Substitutions in a minibinder against an aldehyde ferredoxin oxidoreductase domain protein

The target is an aldehyde ferredoxin oxidoreductase C-terminal domain-containing protein from metagenomes; the sequence used here may be a single domain of it. Its binding site is almost entirely helical and mixes hydrophobic surface with acidic side chains.

Target sequence: MGYINIEQLIEAAPDVISRGTLGDIKTSFGLAKHWAENCVLGKMVDSLLFVGQGIDDVVDEMAYAFKKGKIESEDYDAYISKLEEFQWGTVPRMVKDILPERCSCKLRKEE

The binder is a 73-residue minibinder that lays two helices across this site.

Starting binder sequence: MAEKRTVAEVRRSLRELRAEAFGKHKSIIEIAIHSPLGPDSPEAREIRRLAREADAIVARIYEVRRELKRALQ

All structures and binding changes here come from a computer model judging predicted interfaces, not from measurement. Each mutant carries substitutions in the binder and is compared with its parent, the best design up to that point.

1. What does p.Tyr62Asn, in helix 2, do to binding? Prediction: Computed binding goes down, and the parent stays. Tyr62 rests against target Glu84, and the smaller Asn keeps that contact. Elsewhere, binder Arg18 loses its hydrogen bond to target Gln87, which binder Arg65 picks up, and binder His25 leaves target Pro92. The aromatic ring may therefore help hold the surrounding interface in place.

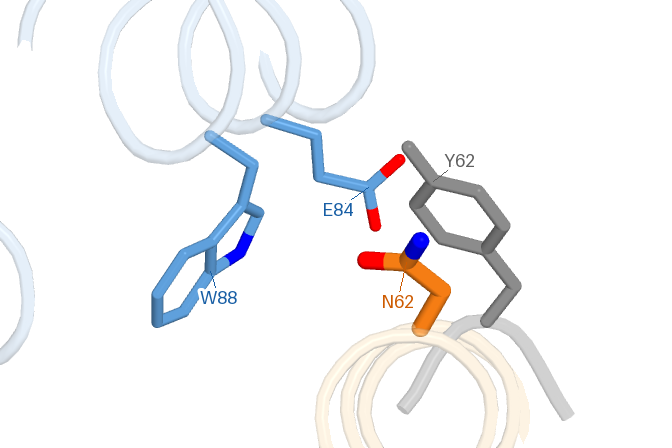
Binder p.Tyr62Asn beside target Glu84 and Trp88, with the old side chain in gray, the new one in orange and target residues in blue. The close-ups each come from a single predicted structure, whose polar contacts are dashed; the discussion ignores those that don't recur across predictions.

2. How does the helix 1 pair p.Arg18Leu/p.His34Trp fare? Prediction: Computed binding goes down sharply, and neither substitution is kept. In the parent, Arg18 forms salt bridges with target Asp56 and Glu84, hydrogen-bonds to Gln87 and lies against Trp88, while binder His34 has no stable partner. The mutant cannot be placed reliably on the target. Leu can make none of those polar bonds, a plausible cause, although the bulky Trp may contribute.

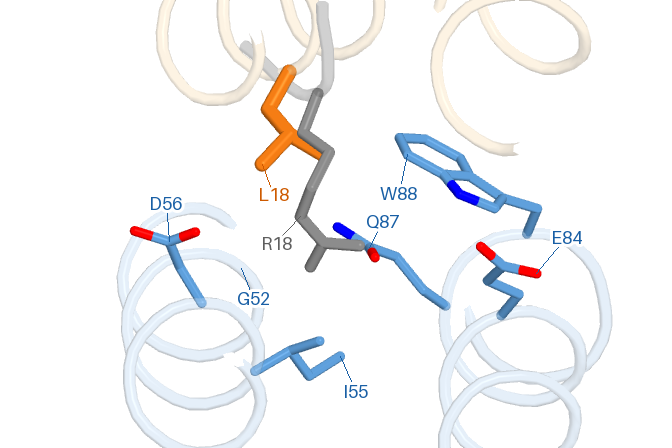
Binder p.Arg18Leu with target Asp56, Glu84, Gln87 and Trp88.

3. What follows from p.Arg18Gln/p.Ala21Glu, a turn apart in helix 1? Prediction: Computed binding goes down, so the parent stands. Gln18 hydrogen-bonds to target Asp56 and Gln87, but lacks the salt bridges and the Trp88 contact of Arg. Binder Ala21 sits against target Trp88, whereas Glu21 only grazes it. The binder shifts: helix 2 gains contacts, but its helix 1 residues His25 and Ile29 lose packing. Removing a positive charge and adding a negative one probably suits this acidic region poorly, though the two effects cannot be separated.

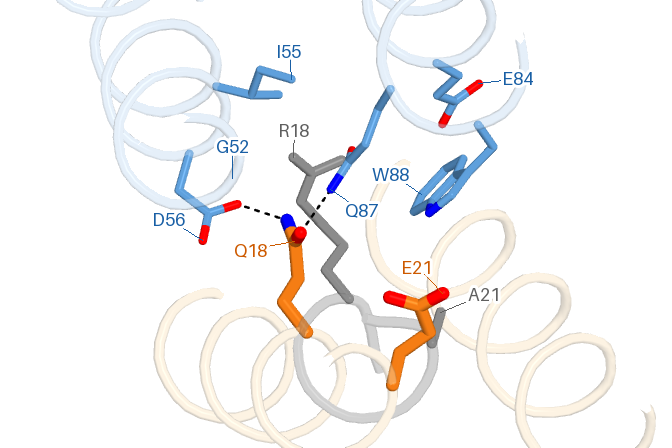
Binder p.Arg18Gln/p.Ala21Glu with target Asp56, Glu84, Gln87 and Trp88.

4. What is the effect of p.Arg11Gln, early in helix 1? Prediction: Computed binding goes up, and this mutant becomes the parent. The salt bridge from Arg11 to target Asp60 gives way to a hydrogen bond from the shorter, neutral Gln. That exchange alone does not explain the gain. One possibility is that a second positive charge is unnecessary here, since binder Arg15 also pairs with Asp60 in the starting design.

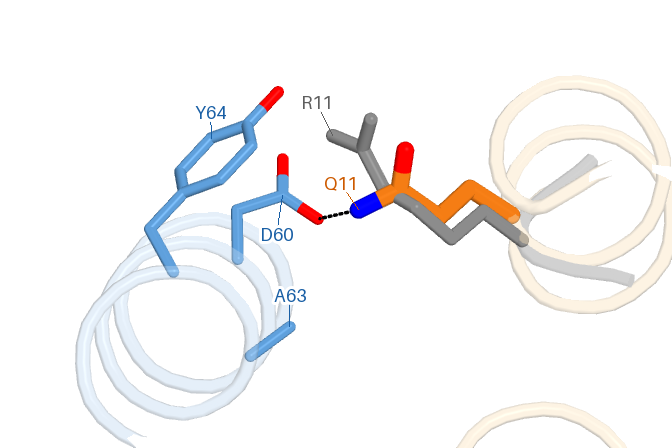
Binder p.Arg11Gln with target Asp60, Ala63 and Tyr64.

5. Does p.Ser35Gly, in the loop after helix 1, alter binding? Prediction: Computed binding is about the same, and Ser stays. Neither residue keeps a steady hold on the target. Gly removes a hydroxyl-bearing side chain and allows more backbone freedom, apparently with little consequence here.

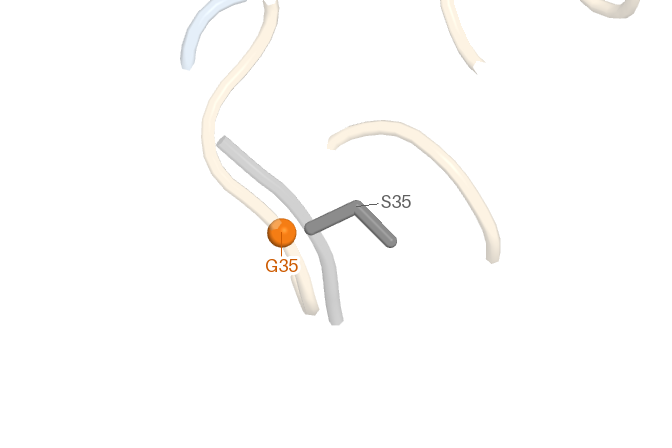
Binder p.Ser35Gly, with no target residue near enough to draw.

6. What happens with p.Phe22Tyr, in helix 1? Prediction: Computed binding goes down, and Phe is retained. Phe22 nestles against target Val45, Leu48 and Leu49. Tyr still meets both leucines, but trades packing on Val45 for a hydrogen bond to its backbone, and binder Arg18 loses contact with target Ile55. The new bond probably fails to repay the cost of taking a hydroxyl out of water and into a hydrophobic patch.

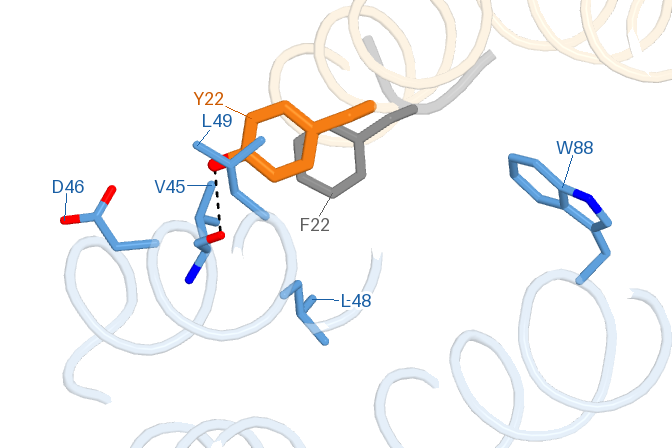
Binder p.Phe22Tyr with target Val45, Leu48, Leu49 and Trp88.

7. How does p.Arg18His/p.His25Asn, both in helix 1, compare with the parent? Prediction: Computed binding goes down a long way, and the pair is dropped. His18 touches and hydrogen-bonds to target Asp56, but lacks the salt bridge of Arg and its reach to Ile55 and Gln87. Binder His25 lies against target Trp88 and Pro92, while Asn25 finds no lasting contact. Binder Tyr62 gains contact with Trp88, but packing on target Val95 and Lys67 is lost. Both shorter side chains give up interactions, so either or both may be responsible.

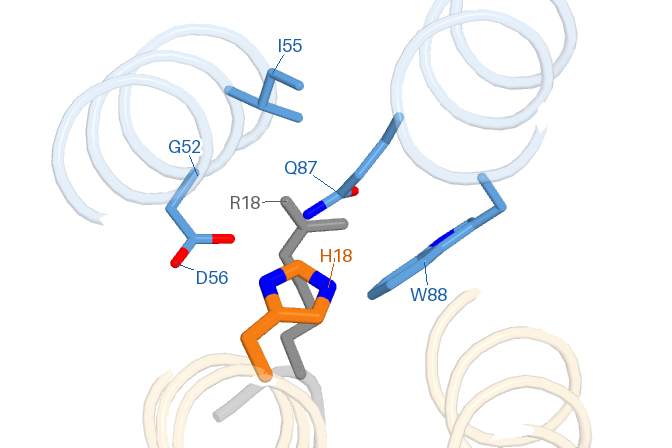
Binder p.Arg18His with target Ile55, Asp56, Gln87 and Trp88.

8. What comes of p.Arg15Pro/p.Ile33Leu, far apart along helix 1? Prediction: Computed binding goes down steeply, leaving the parent in place. Parent Arg15 leans on target Asp56, and binder Ile33 on target Leu41 and Leu107. No dependable binding arrangement emerges for the mutant. Pro lacks the backbone NH that a helix needs for hydrogen bonding, which makes it the likelier cause, but the milder Leu substitution is not tested alone.

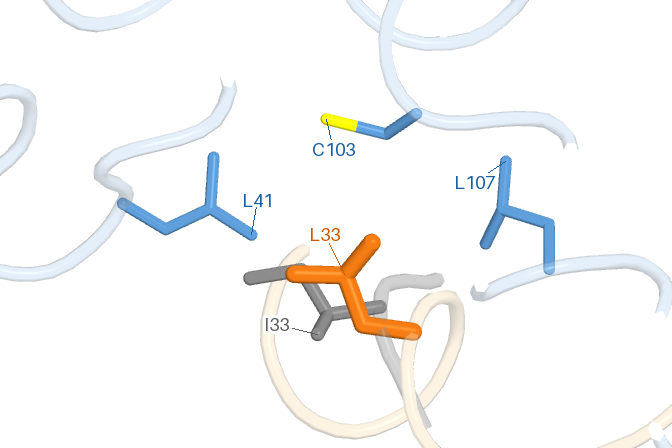
Binder p.Ile33Leu with target Leu41, Cys103 and Leu107.

9. What does p.Ala32Leu/p.Ile33Phe do near the end of helix 1? Prediction: Computed binding goes up, and both substitutions join Gln11 in the parent. Ala32 only brushes target Leu107, and Leu32 lightly meets target Lys96, Leu99 and Pro100. Phe33 keeps the contact of Ile with target Leu41 and exchanges Leu107 for Cys39 and Cys103. Larger hydrophobic side chains seem to fill this end of the site better, even though binder Arg18 slips off target Ile55. The credit belongs to the pair.

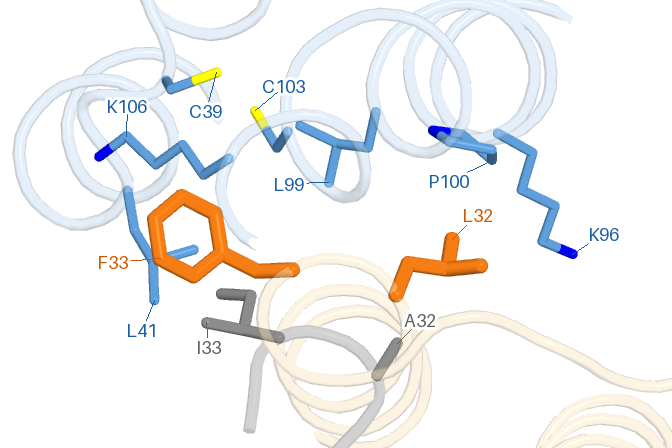
Binder p.Ala32Leu/p.Ile33Phe with target Cys39, Leu41, Lys96, Leu99, Pro100 and Cys103.

10. How does binding respond to p.Arg65His, in helix 2? Prediction: Computed binding goes up by a large margin, and His65 is carried forward. Arg65 lies against target Ile80 and Glu84, forming a salt bridge with the latter. His keeps both neighbours, hydrogen-bonds to Glu84 and also reaches target Val59. Meanwhile, binder Arg18 regains target Ile55 and adds a hydrogen bond to the backbone of Gly52. A compact polar ring may fit this partly hydrophobic spot better than a long charged chain.

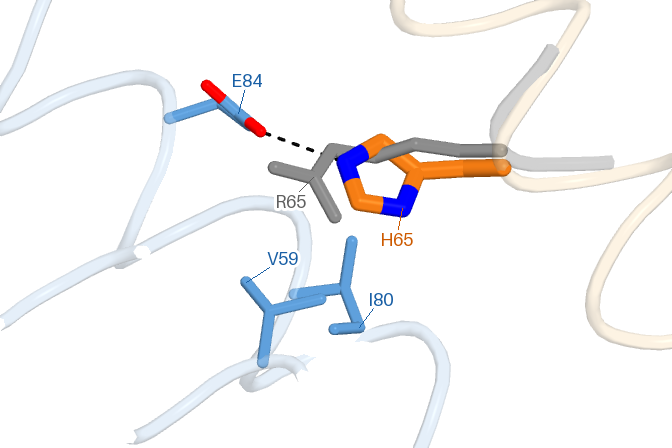
Binder p.Arg65His with target Val59, Ile80 and Glu84.

11. What does the loop substitution p.Ser35Gly do in this parent? Prediction: Computed binding holds level, so Ser remains. Again neither residue engages the target steadily, which suggests that this side chain contributes little in either background.

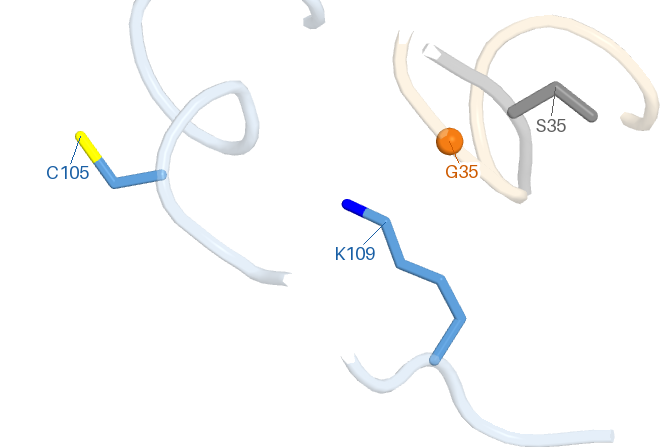
Binder p.Ser35Gly with target Cys105 and Lys109.

12. Where does p.Arg18Lys, in helix 1, leave the design? Prediction: There is little change in computed binding, and the parent keeps Arg. Lys preserves the salt bridges to target Asp56 and Glu84, the hydrogen bond to Gln87 and the packing against Trp88. It gives up target Gly52 and Ile55, while binder Phe22 gains contact with target Val45. A long, positive side chain appears to be what matters, consistent with the losses in the double mutants bearing Leu, Gln or His here.

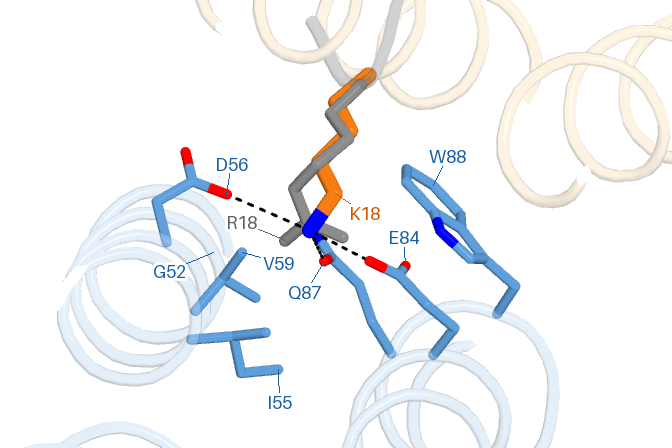
Binder p.Arg18Lys with target Gly52, Ile55, Asp56, Glu84, Gln87 and Trp88.

13. Does p.Gln73Tyr, at the binder's C-terminus, make a difference? Prediction: Computed binding is essentially unchanged, and Tyr is not adopted. Both side chains rest on target Phe66, and binder Arg15 loses its salt bridge to target Asp56. An aromatic ring at the chain's end finds no new partner and seems to offer no net advantage.

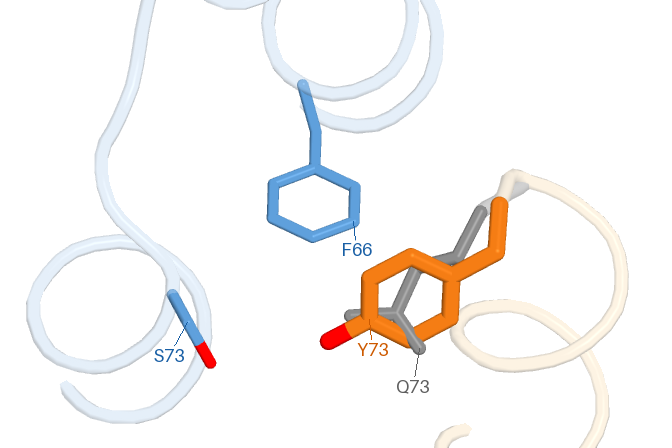
Binder p.Gln73Tyr with target Phe66 and Ser73.

14. What results from p.His34Asn, at the end of helix 1? Prediction: Computed binding stays roughly where it was, as does the parent. His34 skims target Leu41, Asn34 skims target Arg108, and binder Ile29 picks up target Met44. With such faint contacts, position 34 probably lies at the margin of the interface.

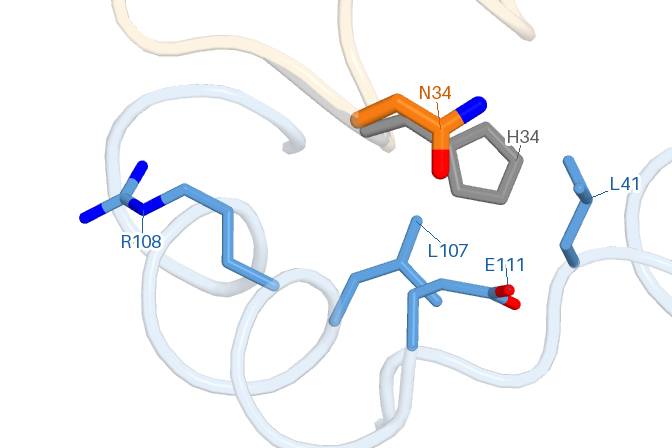
Binder p.His34Asn with target Leu41, Leu107 and Arg108.

15. How does p.His25Gln, in helix 1, turn out? Prediction: The mutant about matches the parent in computed binding, and His stays. Gln covers target Trp88 and Pro92 just as His does. Since the shorter Asn loses these contacts in mutant 7, reach may matter more than a ring, although that mutant also changes position 18.

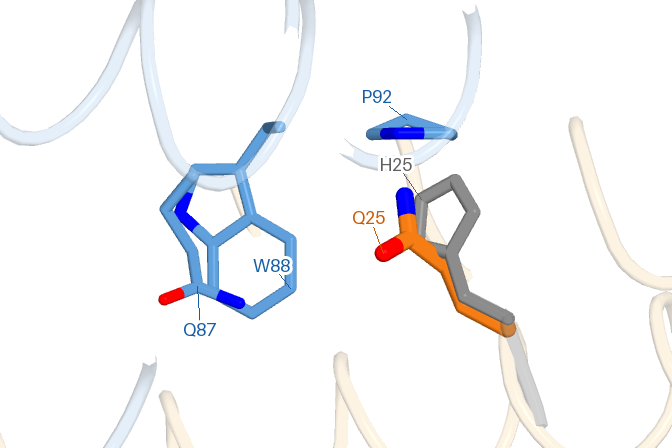
Binder p.His25Gln with target Gln87, Trp88 and Pro92.

16. What is the outcome of p.Lys26Arg, in helix 1? Prediction: Computed binding hardly moves, and Lys is kept. Either residue lies against target Val45, probably through the hydrocarbon stretch of its side chain. Binder Arg15 loses its packing and salt bridge with target Asp56, at no evident net cost.

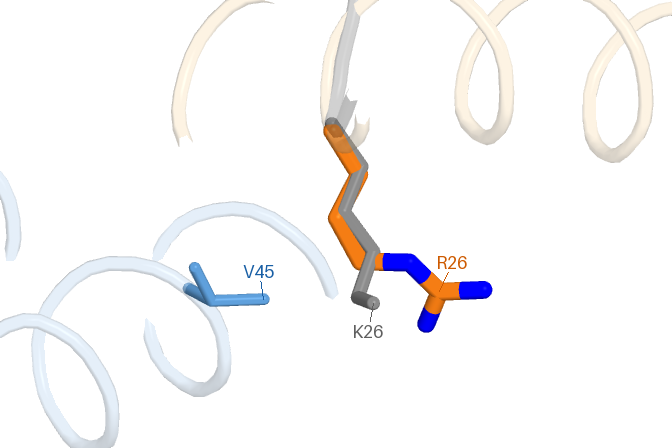
Binder p.Lys26Arg with target Val45.

The best design in the series is mutant 10, which carries p.Arg11Gln/p.Ala32Leu/p.Ile33Phe/p.Arg65His. Its computed binding is far above that of the start, and its interface is predicted with confidence.

Final binder sequence: MAEKRTVAEVQRSLRELRAEAFGKHKSIIEILFHSPLGPDSPEAREIRRLAREADAIVARIYEVHRELKRALQ

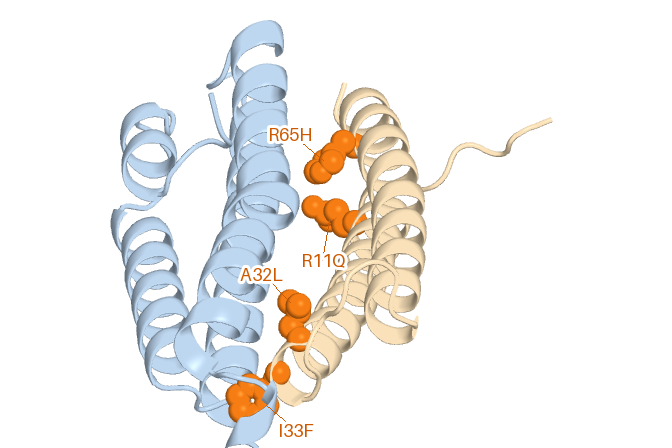
The whole final complex, with the target in pale blue, the binder in pale orange and the side chains that differ from the start as orange spheres.

What does this target want from a binder? At the centre, the predictions favor a long, positive side chain at binder position 18, Arg or Lys, to bridge target Asp56 and Glu84. Binder Arg15 pairs with the target's acidic Asp56, Asp57 and Asp60. Yet an acidic neighbour does not always call for Arg: Gln is preferred at binder position 11, and His is strongly preferred at 65, where it combines hydrophobic packing with a hydrogen bond.

Around these polar contacts, the predictions favor close packing. Target Trp88 is surrounded by binder Arg18, Ala21, Phe22, His25, Val58 and Ile61, with Gln an acceptable alternative at 25. Binder Phe22 also covers target Leu48 and Leu49, and Tyr is preferred to Asn at binder position 62. At one end of the site, the larger hydrophobic binder pair Leu32 and Phe33 meets target Lys96, Cys39, Leu41 and Cys103. At the other, binder Lys69 and Leu72 lie against target Phe66, and Lys69 pairs with target Asp77, though neither position is varied here.

The predictions weigh against a hydroxyl on the ring at binder position 22. With less certainty, because each comes from a double mutant, they also weigh against losing the positive charge at 18, Glu at 21, Asn at 25 and Pro within helix 1. The single substitutions tried at binder positions 26, 34, 35 and 73 leave computed binding about the same.